The target is a DinB family protein from Brevibacillus agri.

Target sequence: MLGHLCDSAINNLARFVRAQTEQPYALIPYQQDEWVKAQAYQARPAFEIVQLWSSLNRSVVAVMAAMPPAACEHACILADGTTVSLRWLMEDYVAHMGHHLGQLSGSLARARRLTSIPFGDALRAQK

Starting minibinder: DLEDLDDLDGEEFDEDALERFFRALERVDNPDDVVRVFPVVMSRILRNHPPNDPDFEEYMESVVSAARERLLELV

Every structure and outcome here is a computer prediction, and none comes from a measurement at the bench.

## Position 60

The variant with M to F at position 60 is predicted to bind the target far worse than its parent, the starting design. The binder's M60, in helix 4, rests against target V61. With F there, no reliable bound arrangement emerges, so the new contacts are unknown. A rigid ring may not fit where a flexible chain does.

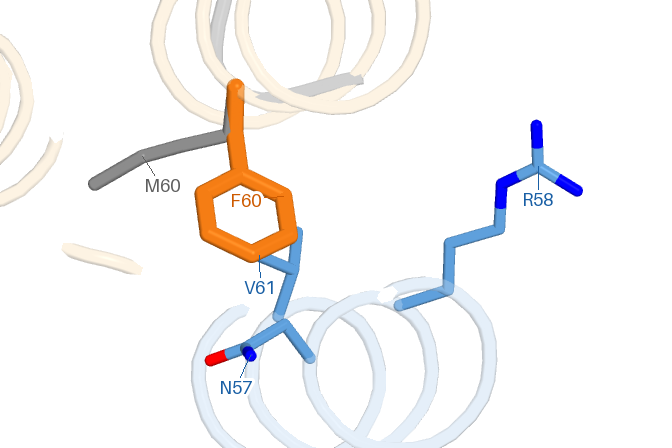
M to F at position 60, overlaid on the parent's pose near target N57, R58 and V61, with the old side chain gray, the new one orange and target residues blue. In every panel, a dashed line is a polar contact in that particular model; the discussion ignores those that don't recur across predictions.

## Positions 35 and 68

Swapping V to I at position 35 and R to E at position 68 improves predicted binding. In helix 3, the binder's V35 touches target M1, L5 and L101. As the binder shifts, the larger I35 trades M1 for L2 and W53.

In helix 4, the binder's R68 lies against target S54, close to the like charge of target R58. E68 forms a salt bridge with R58 and a hydrogen bond to S54. Fuller hydrophobic packing and relief of repulsion could both help, though their shares can't be separated here. This variant becomes the parent.

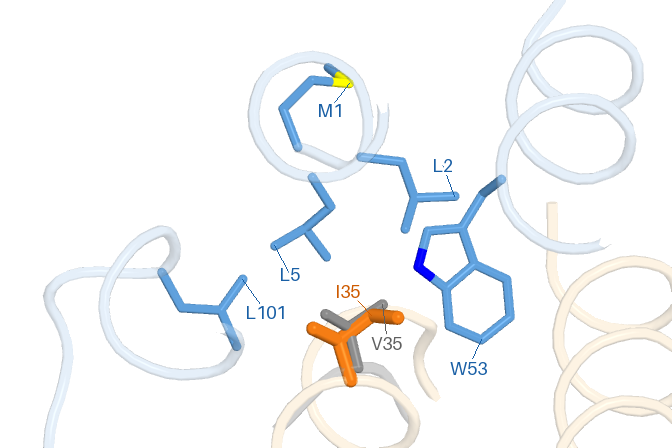
V to I at position 35, with target M1, L2, L5, W53 and L101.

## Position 71

Predicted affinity falls after L to Y at position 71. The binder's L71, in helix 4, nestles against target V50 and W53, whereas Y71 keeps V50 and exchanges W53 for L2. The binder moves, gaining contacts at its P39 but losing some at I35, F56 and V75. The bulkier, more polar side chain seems to unsettle the fit, and L71 stays.

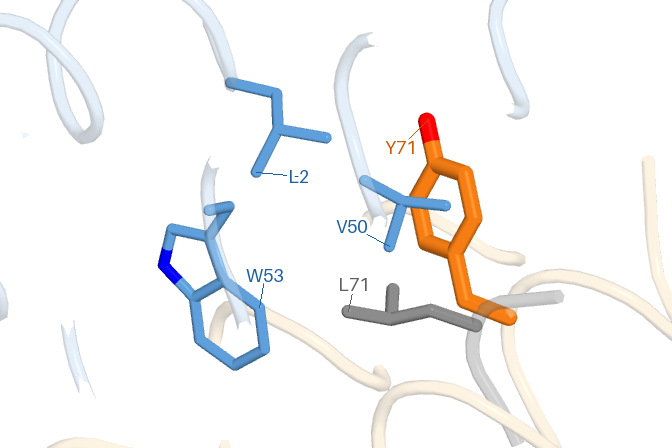
L to Y at position 71, with target L2, V50 and W53.

## Positions 2 and 32

Relative to the parent, L to M at position 2 with D to E at position 32 gives a roughly equivalent binder in the prediction. The binder's L2 only grazes target S107, and its replacement finds no lasting partner. At position 32, the longer E settles against target L101, which D only brushes. These marginal changes appear to matter little, and neither is kept.

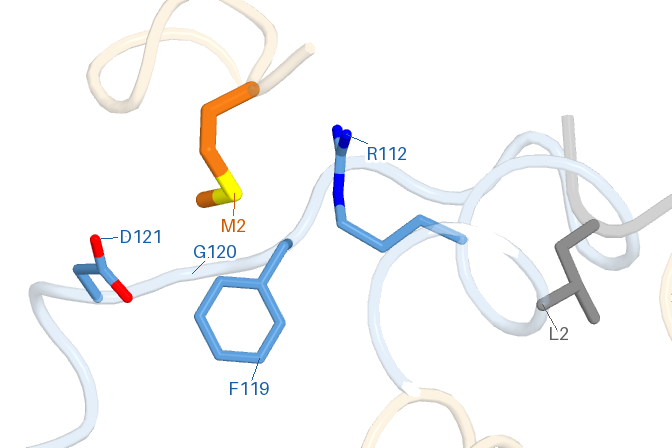
L to M at position 2, with the parent overlaid on the new pose, near target R112, F119, G120 and D121.

## Position 57

The variant with E to A at position 57 is expected to bind about as well as the parent. The binder's E57, in helix 4, leans on target A65, while A57 just skims V61 and A65. That contact seems dispensable, but with nothing gained, the parent stands.

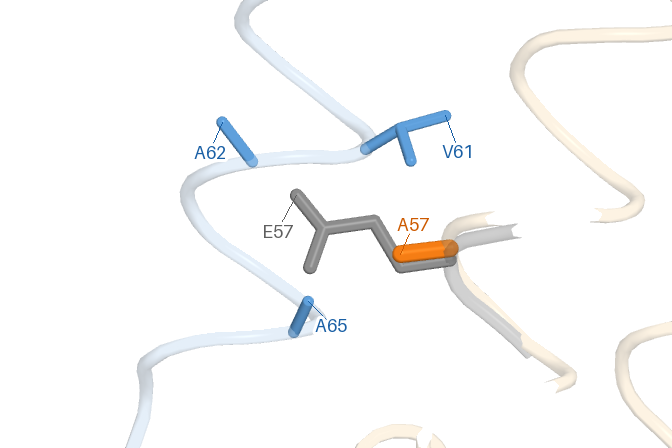
E to A at position 57, with target V61, A62 and A65.

## Position 9

Swapping D to A at position 9 does essentially nothing to computed binding. Neither side chain at this binder loop position holds a contact with the target, which probably explains why the charge can go unnoticed. The swap is dropped.

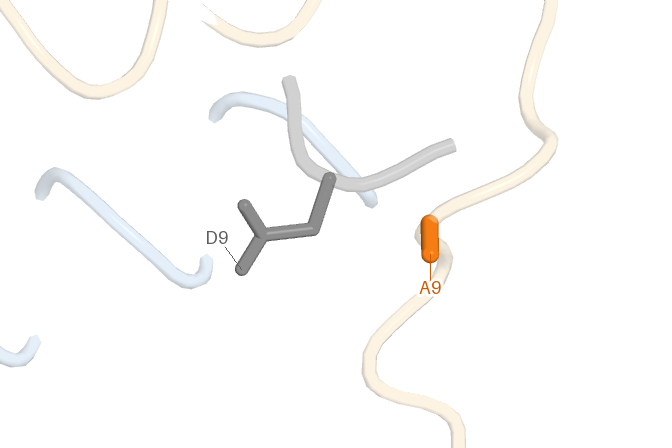
D to A at position 9, with the parent overlaid on the new pose and no target residue near enough to draw.

## Position 40

Modelled affinity is about the same after V to M at position 40. The binder's V40, in helix 3, touches target A111, and M40 touches R112 instead. Trading one neighbour for the next brings no evident benefit, so V40 remains.

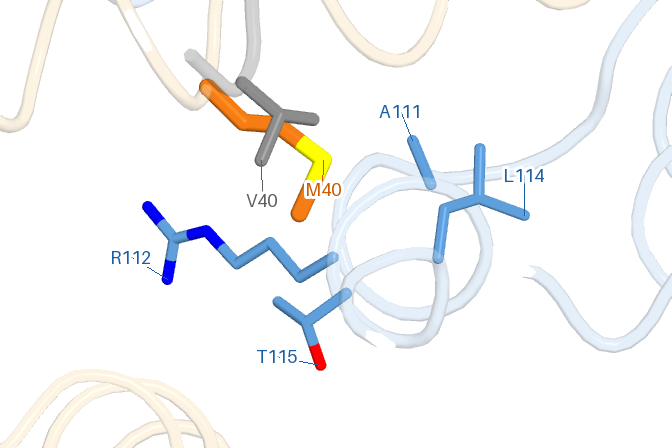
V to M at position 40, with target A111, R112, L114 and T115.

## Positions 43 and 64

Together, S to R at position 43 and V to M at position 64 make a poorer predicted binder than the parent. The binder's R43 presses against target V94, which S43 hardly reaches. Its V64 sits on target S54 and R58, while M64 moves to N57 and R58. A charge beside a hydrophobic residue could be costly, as could leaving S54, but neither swap is tested alone. Both are discarded.

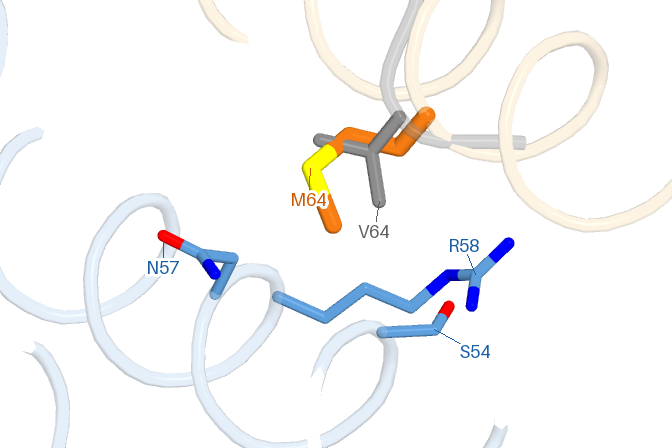
V to M at position 64, with target S54, N57 and R58.

## Positions 67 and 72

The variant with A to F at position 67 and L to F at position 72 is predicted to bind far worse. In the binder's helix 4, F67 meets target W53 just as A67 does, and F72 adds Q51 to the F47 and V50 that L72 already touches. However, the binder shifts and its I35 loses target W53. One or both rings may crowd this patch, and the parent is retained.

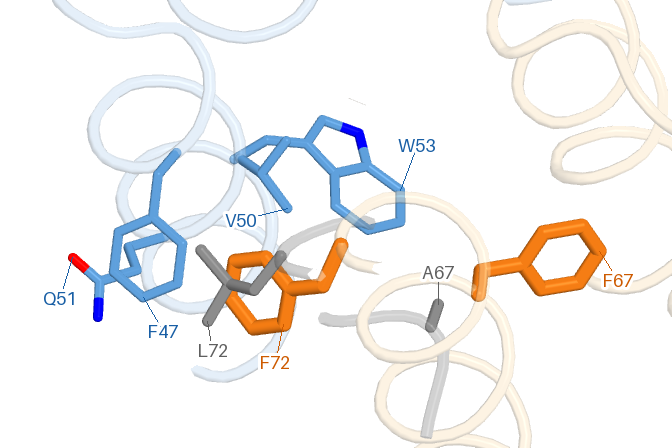
A to F at position 67 and L to F at position 72, with target F47, V50, Q51 and W53.

## Position 38

Swapping F to D at position 38 sharply reduces predicted binding. The binder's F38, in helix 3, lies against target W53 and M97. D38 holds on to nothing on the target, and the binder adopts a different pose. The ring is probably an anchor, covering a greasy surface where a small, charged group would rather stay in water. F38 stays.

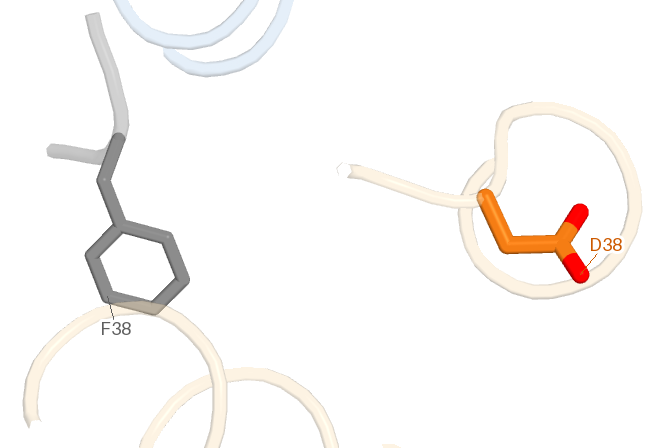
F to D at position 38, with the parent overlaid on the new pose and no target residue within drawing range.

## Position 47

Computed affinity is essentially unchanged after R to K at position 47. Both residues are positive, and neither engages the target consistently from this spot in helix 3. The binder's D32 picks up target L101, to no apparent effect, and the parent carries on.

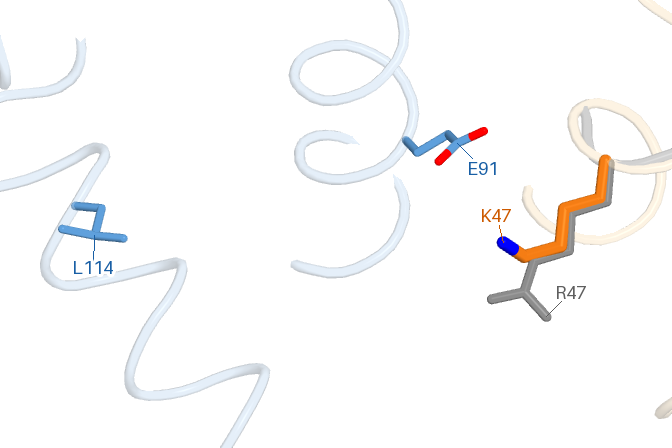
R to K at position 47, near target E91 and L114.

## Position 46

Compared with the parent, L to D at position 46 makes a much poorer binder in the prediction. The binder's L46, in helix 3, rests on target E91. D46 touches target V94 but brings its own negative charge close to E91. Repulsion and lost nonpolar packing are the likely costs, and the swap is rejected.

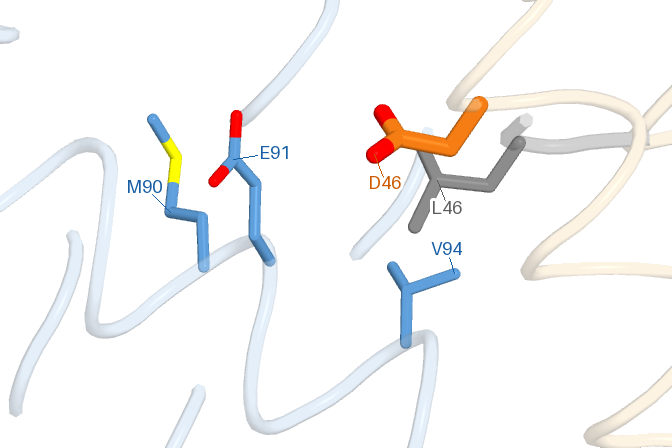
L to D at position 46, with target M90, E91 and V94.

## Position 68

The variant with E to V at position 68 is expected to bind far worse, and it yields no dependable pose to inspect. Valine can supply neither the hydrogen bond to target S54 nor the salt bridge to target R58. This suggests that the binder's E68 does more than remove the original arginine's repulsion, and it stays.

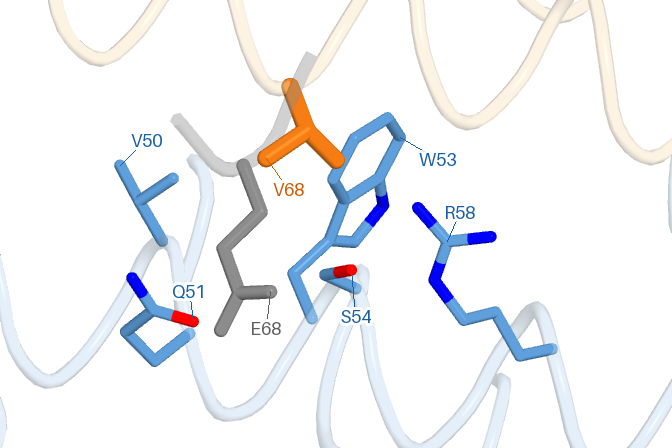
E to V at position 68, with target V50, Q51, W53, S54 and R58.

## Position 39

Swapping P to S at position 39 improves modelled binding. The binder's P39, in helix 3, rests against target M97 but has no hydrogen bond donor. S39 hydrogen bonds to the target backbone at V94 and A95, and the binder shifts so that its D32 meets target L101. The new bonds plausibly explain the gain, and removing a proline may also ease the helix. This variant is the new parent.

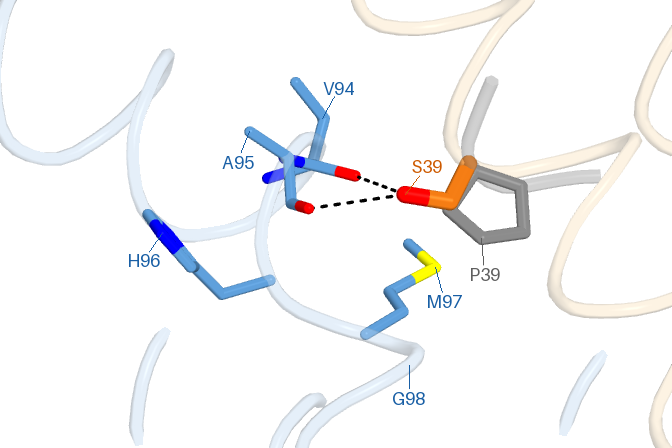
P to S at position 39, with target V94, A95, H96, M97 and G98.

## Position 42

Predicted affinity drops after M to Y at position 42. The binder's M42, in helix 3, touches target V94, and Y42 adds M97. Yet the pose moves, and the binder's F56 loses target A65. Making room for the ring may cost more than the extra contact returns, so M42 remains.

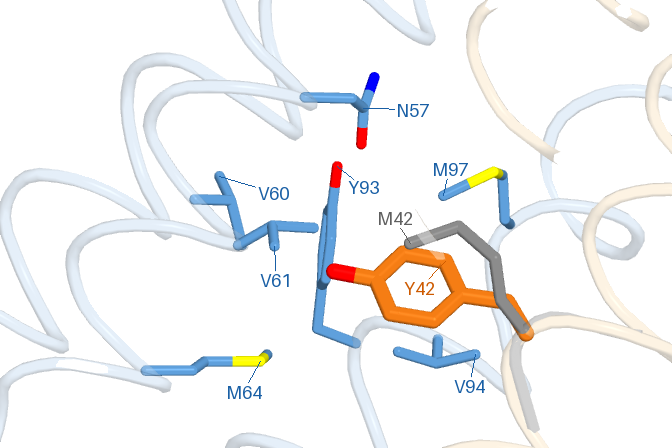
M to Y at position 42, with the parent overlaid on the new pose, among target residues including Y93, V94 and M97.

## Positions 16 and 61

With D to E at position 16 and E to L at position 61, the binder is predicted to be about equivalent to the parent. Binder position 16 makes no stable target contact either way. Its L61 lies against target R58 and V61, where E61 only brushes V61, but its P51 loses target M64. The changes may offset each other, and neither swap is adopted.

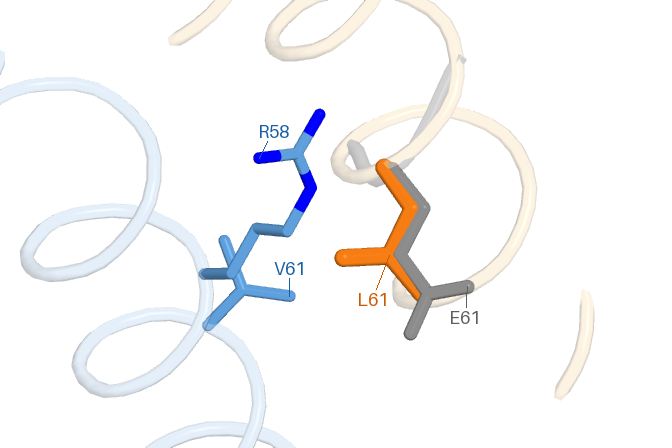
E to L at position 61, with the parent overlaid on the new pose, beside target R58 and V61.

## Position 65

The variant with S to D at position 65 binds about as well in the prediction. In helix 4, the binder's S65 hydrogen bonds to target R58, and D65 makes a salt bridge instead, while binder P51 slips off target M64. Because binder E68 already pairs with R58, a second acid may add little. S65 stays.

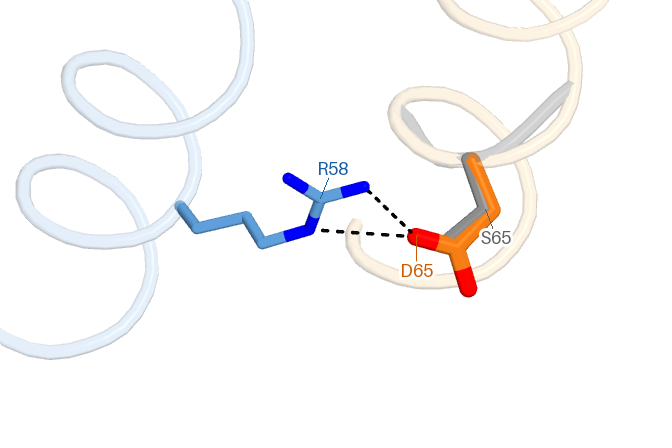
S to D at position 65, with the parent overlaid on the new pose, beside target R58.

## Position 64

Swapping V to I at position 64 has essentially no effect on predicted binding. The binder's I64 keeps target S54 and R58 and adds N57, while its L46, F56 and E61 also gain contacts. Why these bring no benefit is unclear. The extra methyl is tolerated but not carried forward.

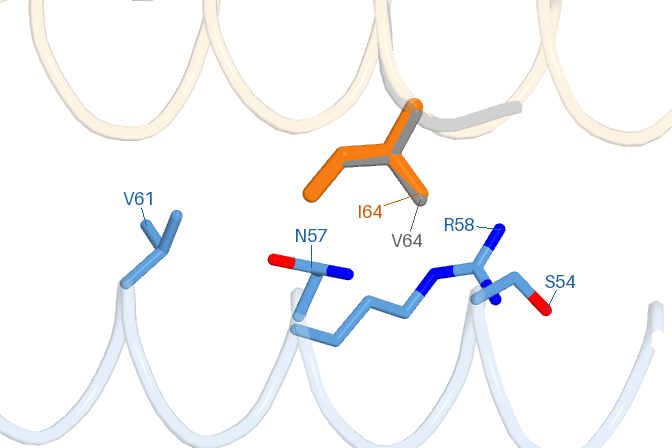
V to I at position 64, with target S54, N57, R58 and V61.

## Positions 57 and 64

Computed affinity is reduced after E to F at position 57 with V to K at position 64. The binder's F57 spreads from target A65 onto V61 and A62. Its K64 adds a hydrogen bond to target S54 and a contact with N57, but puts a positive charge beside R58. The binder's S65 and E68 both lose their bonds to R58, and its P51 loses target M64. Lysine is the likelier cause, though the ring's role isn't isolated. Neither swap is kept.

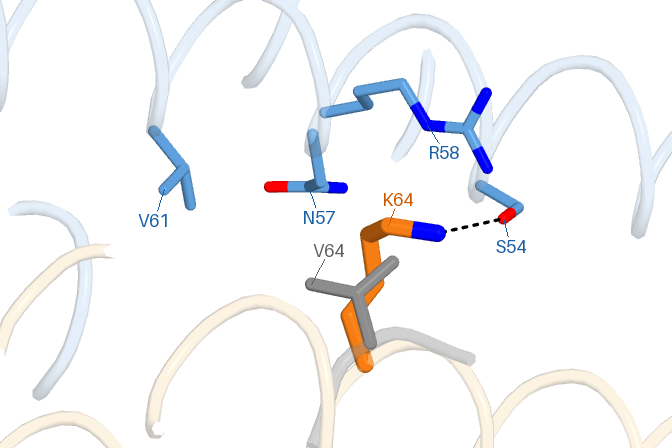
V to K at position 64, with target S54, N57, R58 and V61.

## What this target wants

The best design carries three swaps: V to I at position 35, P to S at position 39 and R to E at position 68. It has a confidently modelled interface and is predicted to bind far better than the starting design.

Final sequence: DLEDLDDLDGEEFDEDALERFFRALERVDNPDDVIRVFSVVMSRILRNHPPNDPDFEEYMESVVSAAEERLLELV

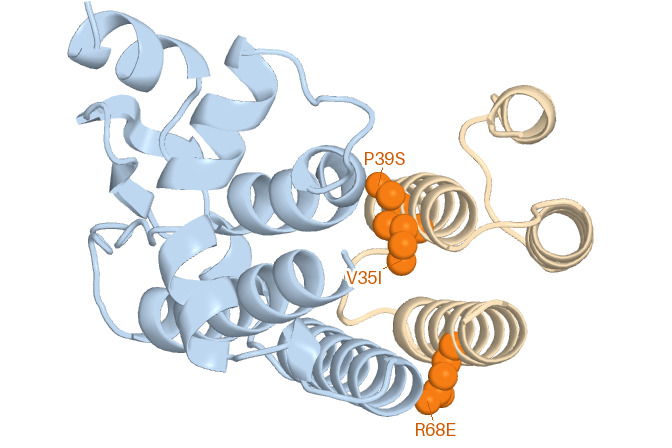
The final complex, with the target pale blue, the binder pale orange and side chains that differ from the start as orange spheres.

The predictions favor closely fitted hydrophobic side chains on binder helices 3 and 4. The binder's I35, F38, A67 and L71 gather around target W53, with F38's ring also covering target M97. Binder M42 and L46 meet target V94 and E91, binder M60 sits on target V61, and binder L72 lies against target F47 and V50.

They also favor specific polar partners: a small hydroxyl at binder position 39 for the target backbone at V94 and A95, and glutamate at position 68 for target S54 and R58. At binder position 64, valine and isoleucine both suit, and at 65, serine or aspartate.

The predictions argue against aromatic rings at binder positions 42, 60 and 71, or at 67 and 72 together, and against aspartate at 38 or 46. Positive charge near target R58 also looks best avoided. Extra contacts alone are a poor guide, since several variants gain them without any rise in predicted affinity.